Target, ribosomal RNA large subunit methyltransferase H from Saccharophagus degradans: MKISLIAVGTRMPAWVQDGYQEYAKRLPKELTPELVELPLAVRSKSTNTQNAIASEGDNMLKHIGSNTRTIALDVLGKSFSTEVLSQKLADWQMDGRNVNILIGGPDGLDSRCLAQADEKWSLSALTLPHPLVRVLLIEQLYRAWTILQNHPYHK

Starting minibinder, 75 residues: SLEDELSPDLRTLYEMAMAYIESNLAEHLQEEAEDFVRDLMREFKAKGLTNASKMMIEGFAELVKFMEKIEKENQ

Structure prediction before any mutation:
């Protein structure tokens, strides 16, 4: 089983890369996600938001393989506890299919990507800088793994 | 220094927040926002907070609100 984080945003500033790597480095190799960074589409005076979201969606759909489990991060998705995430992580390891986790840009995921998802999750109801989402996710994956290992970090 | 007294998770949040200010706020307002972040780190440390995701969510939400406030006050 391989986890792919398919995230909109390339060439992230150091605060994002360093924050992400801090928690990614704590995961065992078999659970360390492959980070797939997709270009953030231009949101200029001449390009509206819907066109940018659609362009990002076209790119993202190309990276979703056949026979995979797909989870979309969306503000309208279900809240999850770390205990629930730990159980899902165990279930994914038993299932063996590769797992895609979709992280949209600042204006969210294209509806076609949401429709492709088997589950929709929310990390926070608060408005946050979009690059933070991947850092939150990788920390939550690490915390969930520590629950499976009964490591005190999760407490 | 304050940085030396922070747990690894709080130091990560601190460094992320400082770099965020540098990239997203006009230079003349940065010191005020940096002071706000230092106060926030002292508060999180004093409260003994240990959940890194909660600290990142709450910390960045507070920082973004503060930056918007001082930008408005300086228009």
């Amino acid at each position: 089983m391989k986890i792919s984080l398919i995230a909109v945003g390339t060439r992230m500033p150091a605060w994002v890369q360093d924050g992400y790597q801090e928690y990614a480095k704590r995961l065992p190799k078999e659970l360390t996600p492959e980070l797939v960074e997709l270009p953030l589409a231009v949101r200029s005076k001449s390009t509206n938001t819907q066109n940018a979201i659609a362009s990002e969606g076209d790119n993202m759909l190309k990276h979703i393989g056949s026979n995979t489990r797909t989870i979309a991060l969306d503000v309208l998705g279900k809240s999850f506890s770390t205990e629930v995430l730990s159980q899902k992580l165990a279930d994914w390891q038993m299932d063996g299919r590769n797992v895609n986790i979709l992280i949209g840009g600042p204006d969210g995921l294209d509806s076609r990507c949401l429709a492709q998802a088997d589950e929709k999750w929310s990390l926070s109801a608060l408005t946050l800088p979009h690059p933070l989402v991947r850092v939150l996710l990788i920390e939550q994956l690490y915390r969930a793994w520590t629950i499976l290992q009964n490591h005190p970090y999760h407490k | 220094s304050l940085e030396d007294e922070l747990s690894p998770d709080l130091r990560t949040l601190y460094e992320m927040a400082m770099a965020y200010i540098e990239s997203n706020l006009a230079e003349h307002l940065q010191e005020e926002a940096e002071d706000f972040v230092r106060d926030l780190m002292r508060e999180f440390k004093a409260k003994g907070l240990t959940n890194a995701s909660k600290m990142m969510i709450e910390g960045f939400a507070e920082l973004v609100k503060f930056m918007e406030k001082i930008e408005k006050e300086n228009q």

The target site combines a nonpolar surface, including Trp15, Pro129, Leu132, Val135 and Leu136, with polar residues such as Arg26, Glu139, Gln140 and Arg143. The binder faces it with helices 1 and 3. All structures and binding effects here are computed, and however plausible they look, none has been measured. Each mutant is compared with the baseline, the best design so far.

## Mutant 1

Q: What does N51G do in a binder loop?

A: It scores far below the baseline. Asn51 only grazes target Arg143, yet with glycine the complex cannot be modelled reliably. That faint contact hardly explains the drop; glycine may make the loop too flexible.

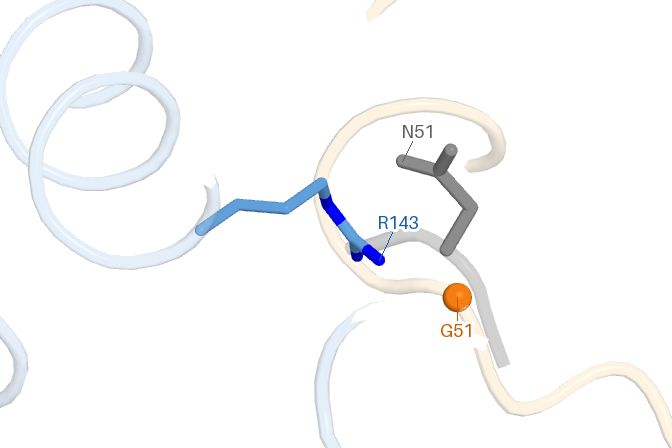
N51G beside target Arg143, with the old side chain gray, the new one orange and the target's residues blue. The close-ups each come from a single predicted structure, whose polar contacts are dashed; the discussion ignores those that don't recur across predictions.

## Mutant 2

Q: How does D9I, in helix 1, fare?

A: It is predicted to bind much worse. Asp9 forms a salt bridge with target Arg26 and both hydrogen-bonds to and rests against Tyr23. Isoleucine meets target Tyr153 instead, apparently a poor substitute for those polar interactions.

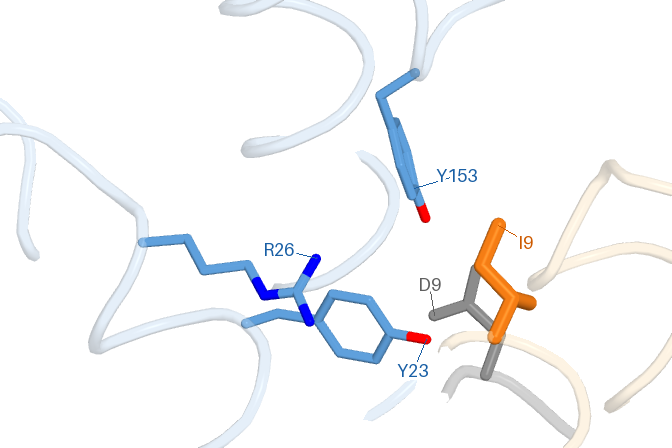
D9I with target Tyr23, Arg26 and Tyr153.

## Mutant 3

Q: What follows from M16W in helix 1?

A: The mutant scores far below the baseline. The flexible Met16 fits against target Trp15, Gly19 and Val135. Tryptophan yields no dependable placement of the binder, perhaps because its rigid rings need too much room.

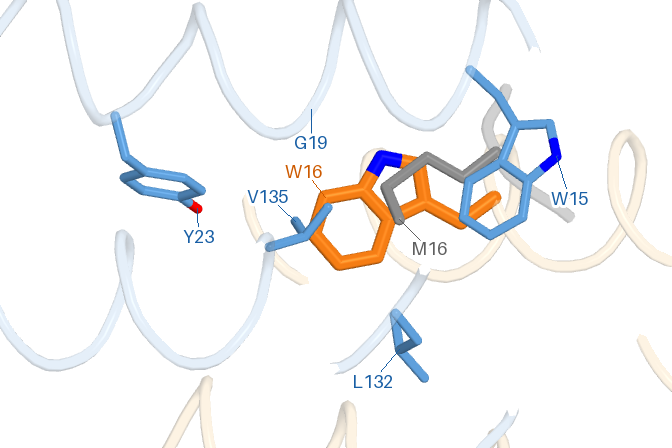
M16W among target Trp15, Gly19, Leu132 and Val135.

## Mutant 4

Q: What if M16A is combined with A52S and S53K in helix 3?

A: Predicted binding is much worse, and no clear bound arrangement emerges. Alanine shortens the nonpolar side chain at 16, serine adds polarity beside target Glu139, and lysine replaces a serine that hydrogen-bonds to Glu139 and Gln140. Any of these could contribute.

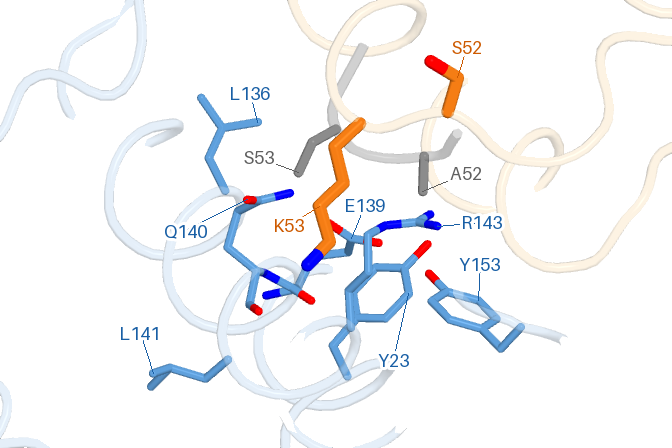
S53K and A52S laid onto the baseline pose, near target Glu139, Gln140 and Arg143.

## Mutant 5

Q: How do D9E, A19I and S53P fare together?

A: They score far below the baseline, leaving the binder's position uncertain. Glutamate lengthens the acid facing target Arg26, and isoleucine adds bulk beside target Trp15. Proline removes the Ser53 hydroxyl and may distort helix 3. The effects cannot be separated.

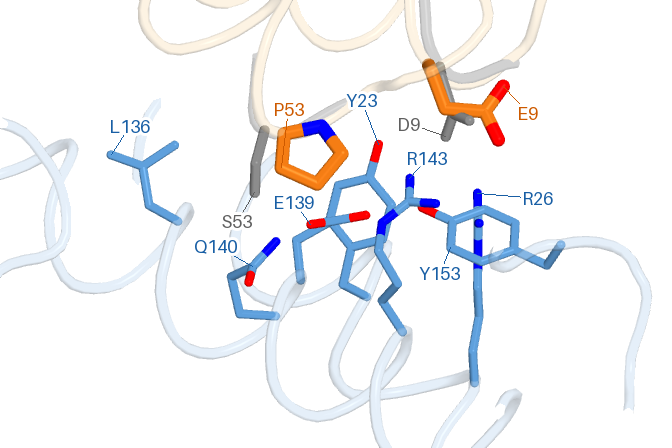
S53P and D9E laid onto the baseline pose, near target Tyr23, Arg26, Glu139 and Gln140.

## Mutant 6

Q: What happens with three amides, D9N, Y20Q and F60N?

A: This mutant is predicted to bind far worse, with no trustworthy docking. In the baseline, Tyr20 and Phe60 both lie against target Trp15 and Pro129, and Phe60 also reaches Leu132. Amides probably cover that nonpolar patch poorly, though the charge of Asp9 is lost too.

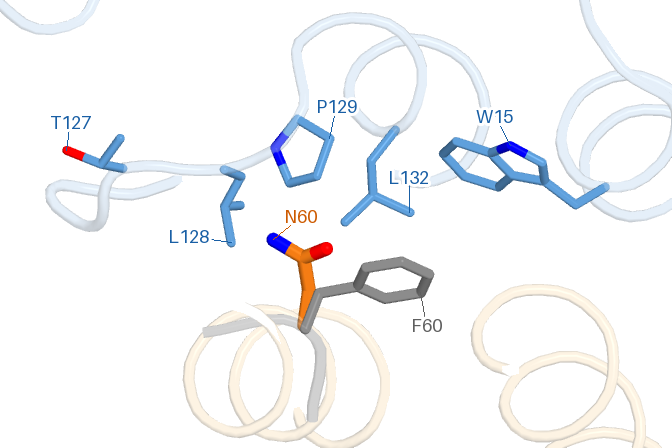
F60N laid onto the baseline pose, near target Trp15, Pro129 and Leu132.

## Mutant 7

Q: Where does N51D land when joined by M56I and M67I in helix 3?

A: The trio scores far below the baseline. Asp51 gains a salt bridge to target Arg143 but sits near the like-charged Glu139. Ile56 retains methionine's contacts with target Leu132 and Leu136 while losing Val135 and Glu139. Position 67 has no lasting contact either way. Reduced packing may matter, but no swap is isolated.

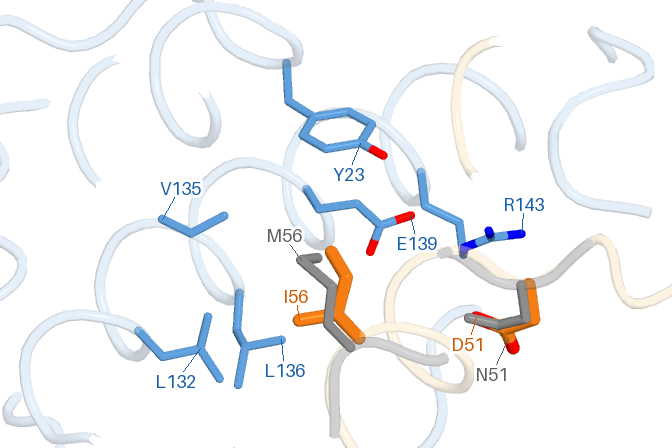
M56I and N51D with target Leu132, Val135, Leu136, Glu139 and Arg143.

## Mutant 8

Q: What does S23D do in helix 1?

A: It scores above the starting design and becomes the baseline. Ser23 has no consistent target contact, whereas aspartate brushes target Pro13 and Trp15. Its carboxylate may offer a partner for the tryptophan's ring NH, although the contact here is light.

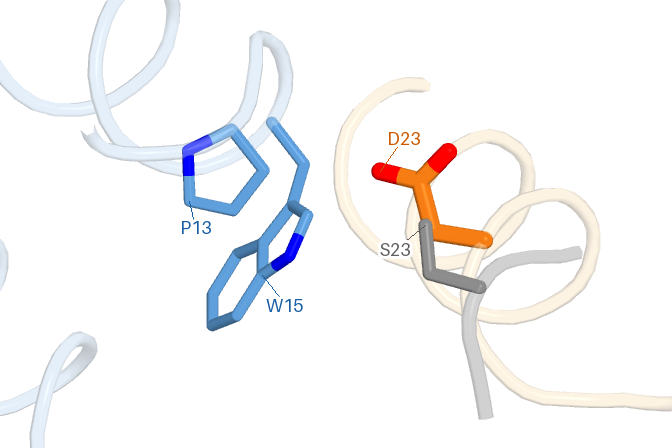
S23D beside target Pro13 and Trp15.

## Mutant 9

Q: What comes of adding E15R, Y20F and V64M?

A: The mutant is predicted to bind better, and all three swaps carry forward. Binder position 15 reverses charge without engaging the target steadily. Phe20 sheds a hydroxyl but stays against target Trp15 and Pro129, while Met64 meets Pro129 as valine does. These unchanged partners leave the gain unexplained.

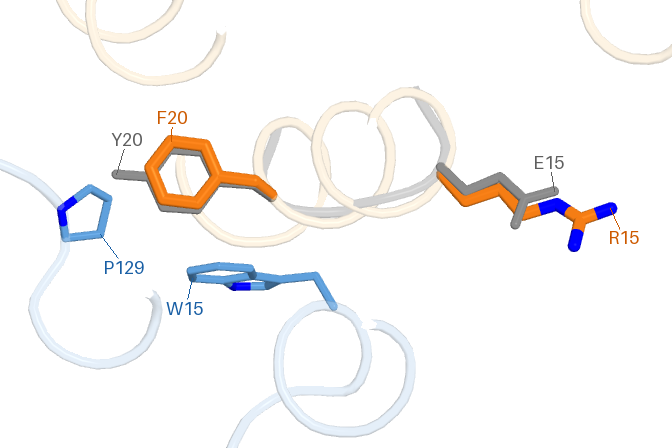
Y20F and E15R with target Trp15 and Pro129.

## Mutant 10

Q: How does A19G, in helix 1, compare?

A: It scores above the baseline and is kept. Alanine presses on target Trp15, while glycine only skims it. Glycine usually destabilizes a helix, so one possible reading is that extra room for the tryptophan outweighs that cost.

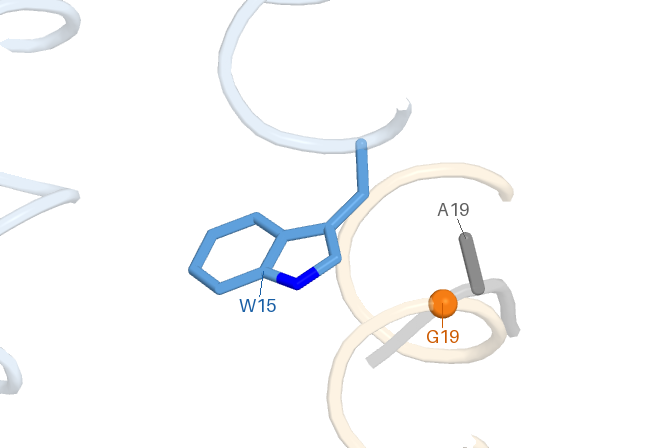
A19G beside target Trp15.

## Mutant 11

Q: What is the effect of P8S, early in helix 1?

A: Predicted binding is about the same, so Pro8 stays. Serine turns a glancing contact with target Arg26 into a hydrogen bond, while binder Ala52 loses touch with target Tyr23. The changes may offset each other, or competition from water may make the new bond worth little.

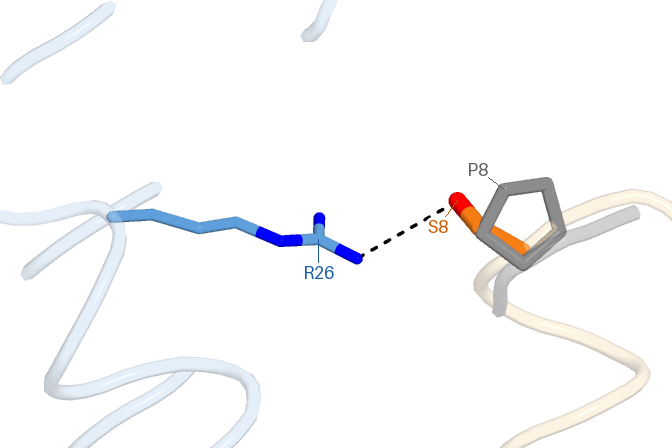
P8S beside target Arg26.

## Mutant 12

Q: What if M64V restores valine in helix 3?

A: The mutant scores roughly level with the baseline, which keeps Met64. Both side chains rest on target Pro129, though binder Ala52 again loses target Tyr23. This suggests that the gain in mutant 9 owes more to E15R, Y20F or both.

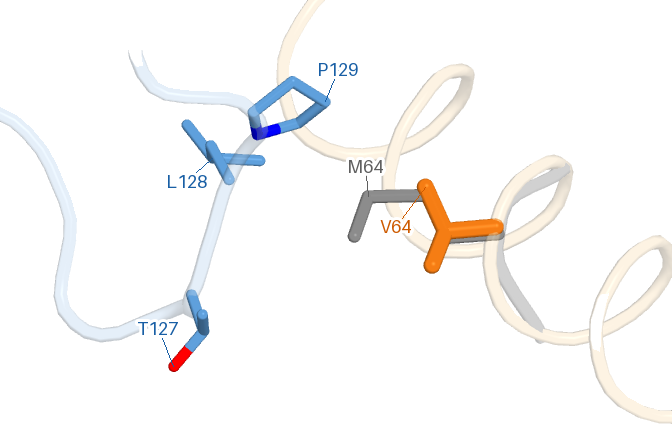
M64V with target Thr127, Leu128 and Pro129.

## Mutant 13

Q: How does M16V fare with A61Y and M64W in helix 3?

A: The combination is predicted to bind much worse. Val16 keeps target Trp15 but loses Gly19 and Val135. Tyr61 leans on target Leu126, and Trp64 spreads across Thr127, Leu128 and Pro129. Among other shifts, binder Phe60 loses target Trp15 and Pro129. The added loop contacts may come at the expense of central packing, though no single swap can be blamed.

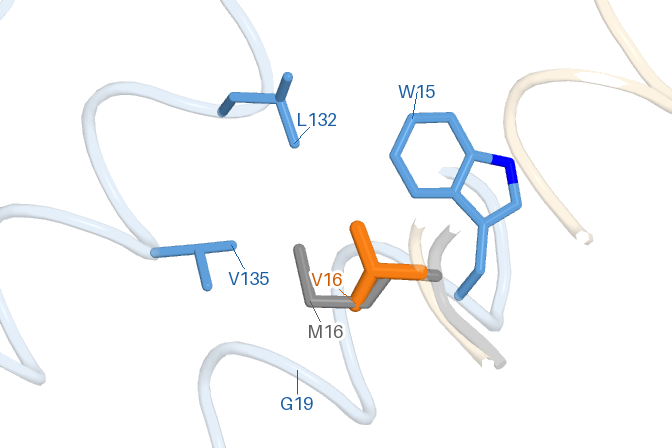
M16V among target Trp15, Gly19, Leu132 and Val135.

## Mutant 14

Q: What does M16L do alone?

A: It scores about the same as the baseline, and Met16 remains. Leucine holds target Trp15 and trades Gly19 and Val135 for Leu132. The backbone of binder Gly19 gains a hydrogen bond to target Trp15, while binder Asp9, Ala52 and Phe60 each lose some packing. A nonpolar side chain of similar size seems tolerated.

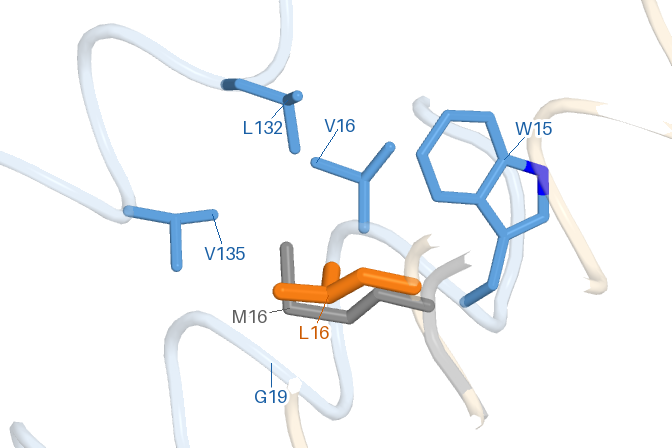
M16L among target Trp15, Gly19, Leu132 and Val135.

## Mutant 15

Q: How does the loop swap N51D behave by itself?

A: Predicted binding hardly changes, so Asn51 stays. In this baseline, asparagine hydrogen-bonds to target Arg143. Aspartate makes a salt bridge there, and the backbone of binder Thr50 adds a hydrogen bond, but repulsion from target Glu139 may cancel the benefit. This points toward the isoleucine swaps for the drop in mutant 7, although the background differs.

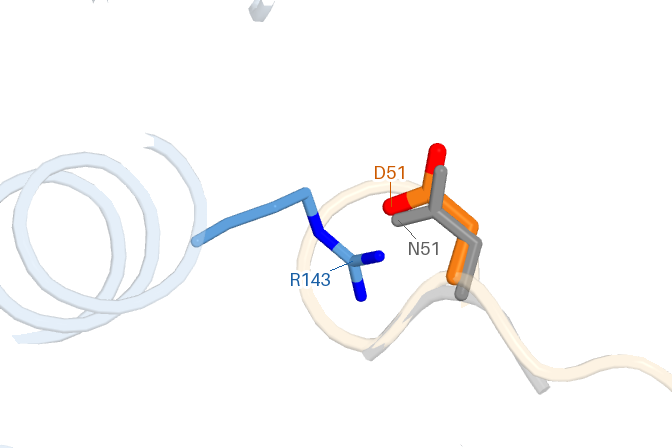
N51D beside target Arg143.

## Mutant 16

Q: What results from M16F, F20K and M64E together?

A: They score far below the baseline. Phe16 keeps target Trp15 but shifts from Gly19 and Val135 to Val16, Pro131 and Leu132. Lys20 scarcely reaches target Trp15, and neither it nor Glu64 holds Pro129. Binder Thr12, Met56 and Ile57 also lose contacts. Charges probably suit this nonpolar patch poorly, and the ring at 16 may contribute.

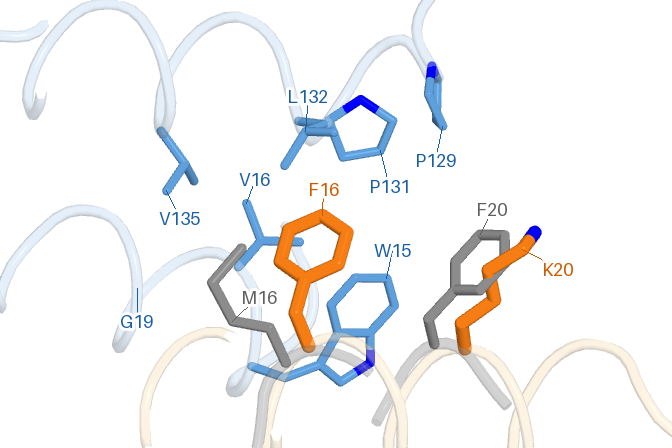
M16F and F20K with target Trp15, Val16, Pro129, Pro131 and Leu132.

## Mutant 17

Q: What does S53Q do in helix 3?

A: It is predicted to bind far worse. Ser53 hydrogen-bonds to target Glu139 and Gln140. Glutamine is also polar, yet gives no reliable model of the complex, suggesting that serine's short reach matters.

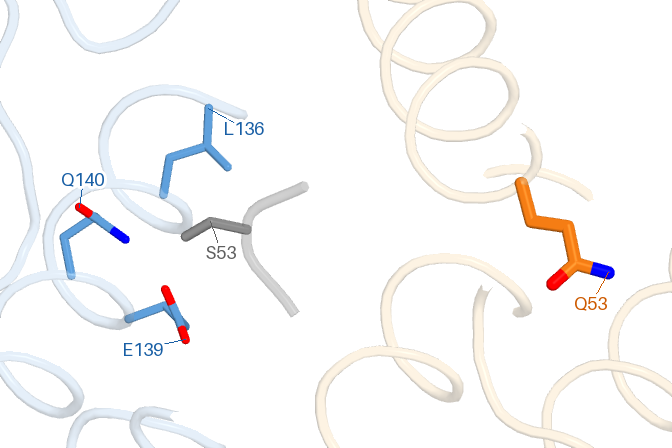
S53Q laid onto the baseline pose, near target Leu136, Glu139 and Gln140.

## What the target wants

The best design is mutant 10, carrying E15R, A19G, Y20F, S23D and V64M. It scores far above the start, and its interface is predicted with confidence.

Final sequence: SLEDELSPDLRTLYRMAMGFIEDNLAEHLQEEAEDFVRDLMREFKAKGLTNASKMMIEGFAELMKFMEKIEKENQ

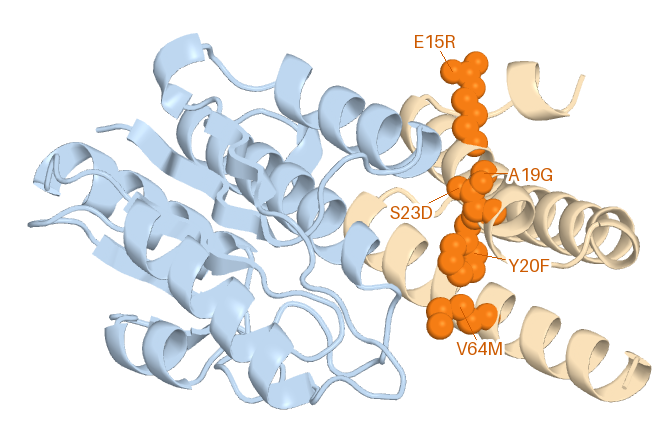
The final complex, with the target pale blue, the binder pale orange and side chains that differ from the start as orange spheres.

The predictions favor a nonpolar center. Binder position 16 suits methionine or leucine against target Trp15, and the aromatic Phe20 and Phe60 cover Trp15 and Pro129. Binder Met56 meets target Val135 and Leu136, Ile57 lies along Leu126 and Leu128, and either methionine or valine serves at 64. Beside target Trp15, the favored binder residues are a tiny Gly19 and Asp23, which hydrogen-bonds to the tryptophan in the final model.

Around that center, the predictions favor well-placed polar groups: Asp9 for target Tyr23 and Arg26, a small Ser53 for target Glu139 and Gln140, and asparagine or aspartate at 51 for target Arg143. They disfavor isoleucine at 9, tryptophan at 16, glycine at 51 and glutamine at 53. On the weaker evidence of combined swaps, they also argue against amides or charges at 20, 60 and 64.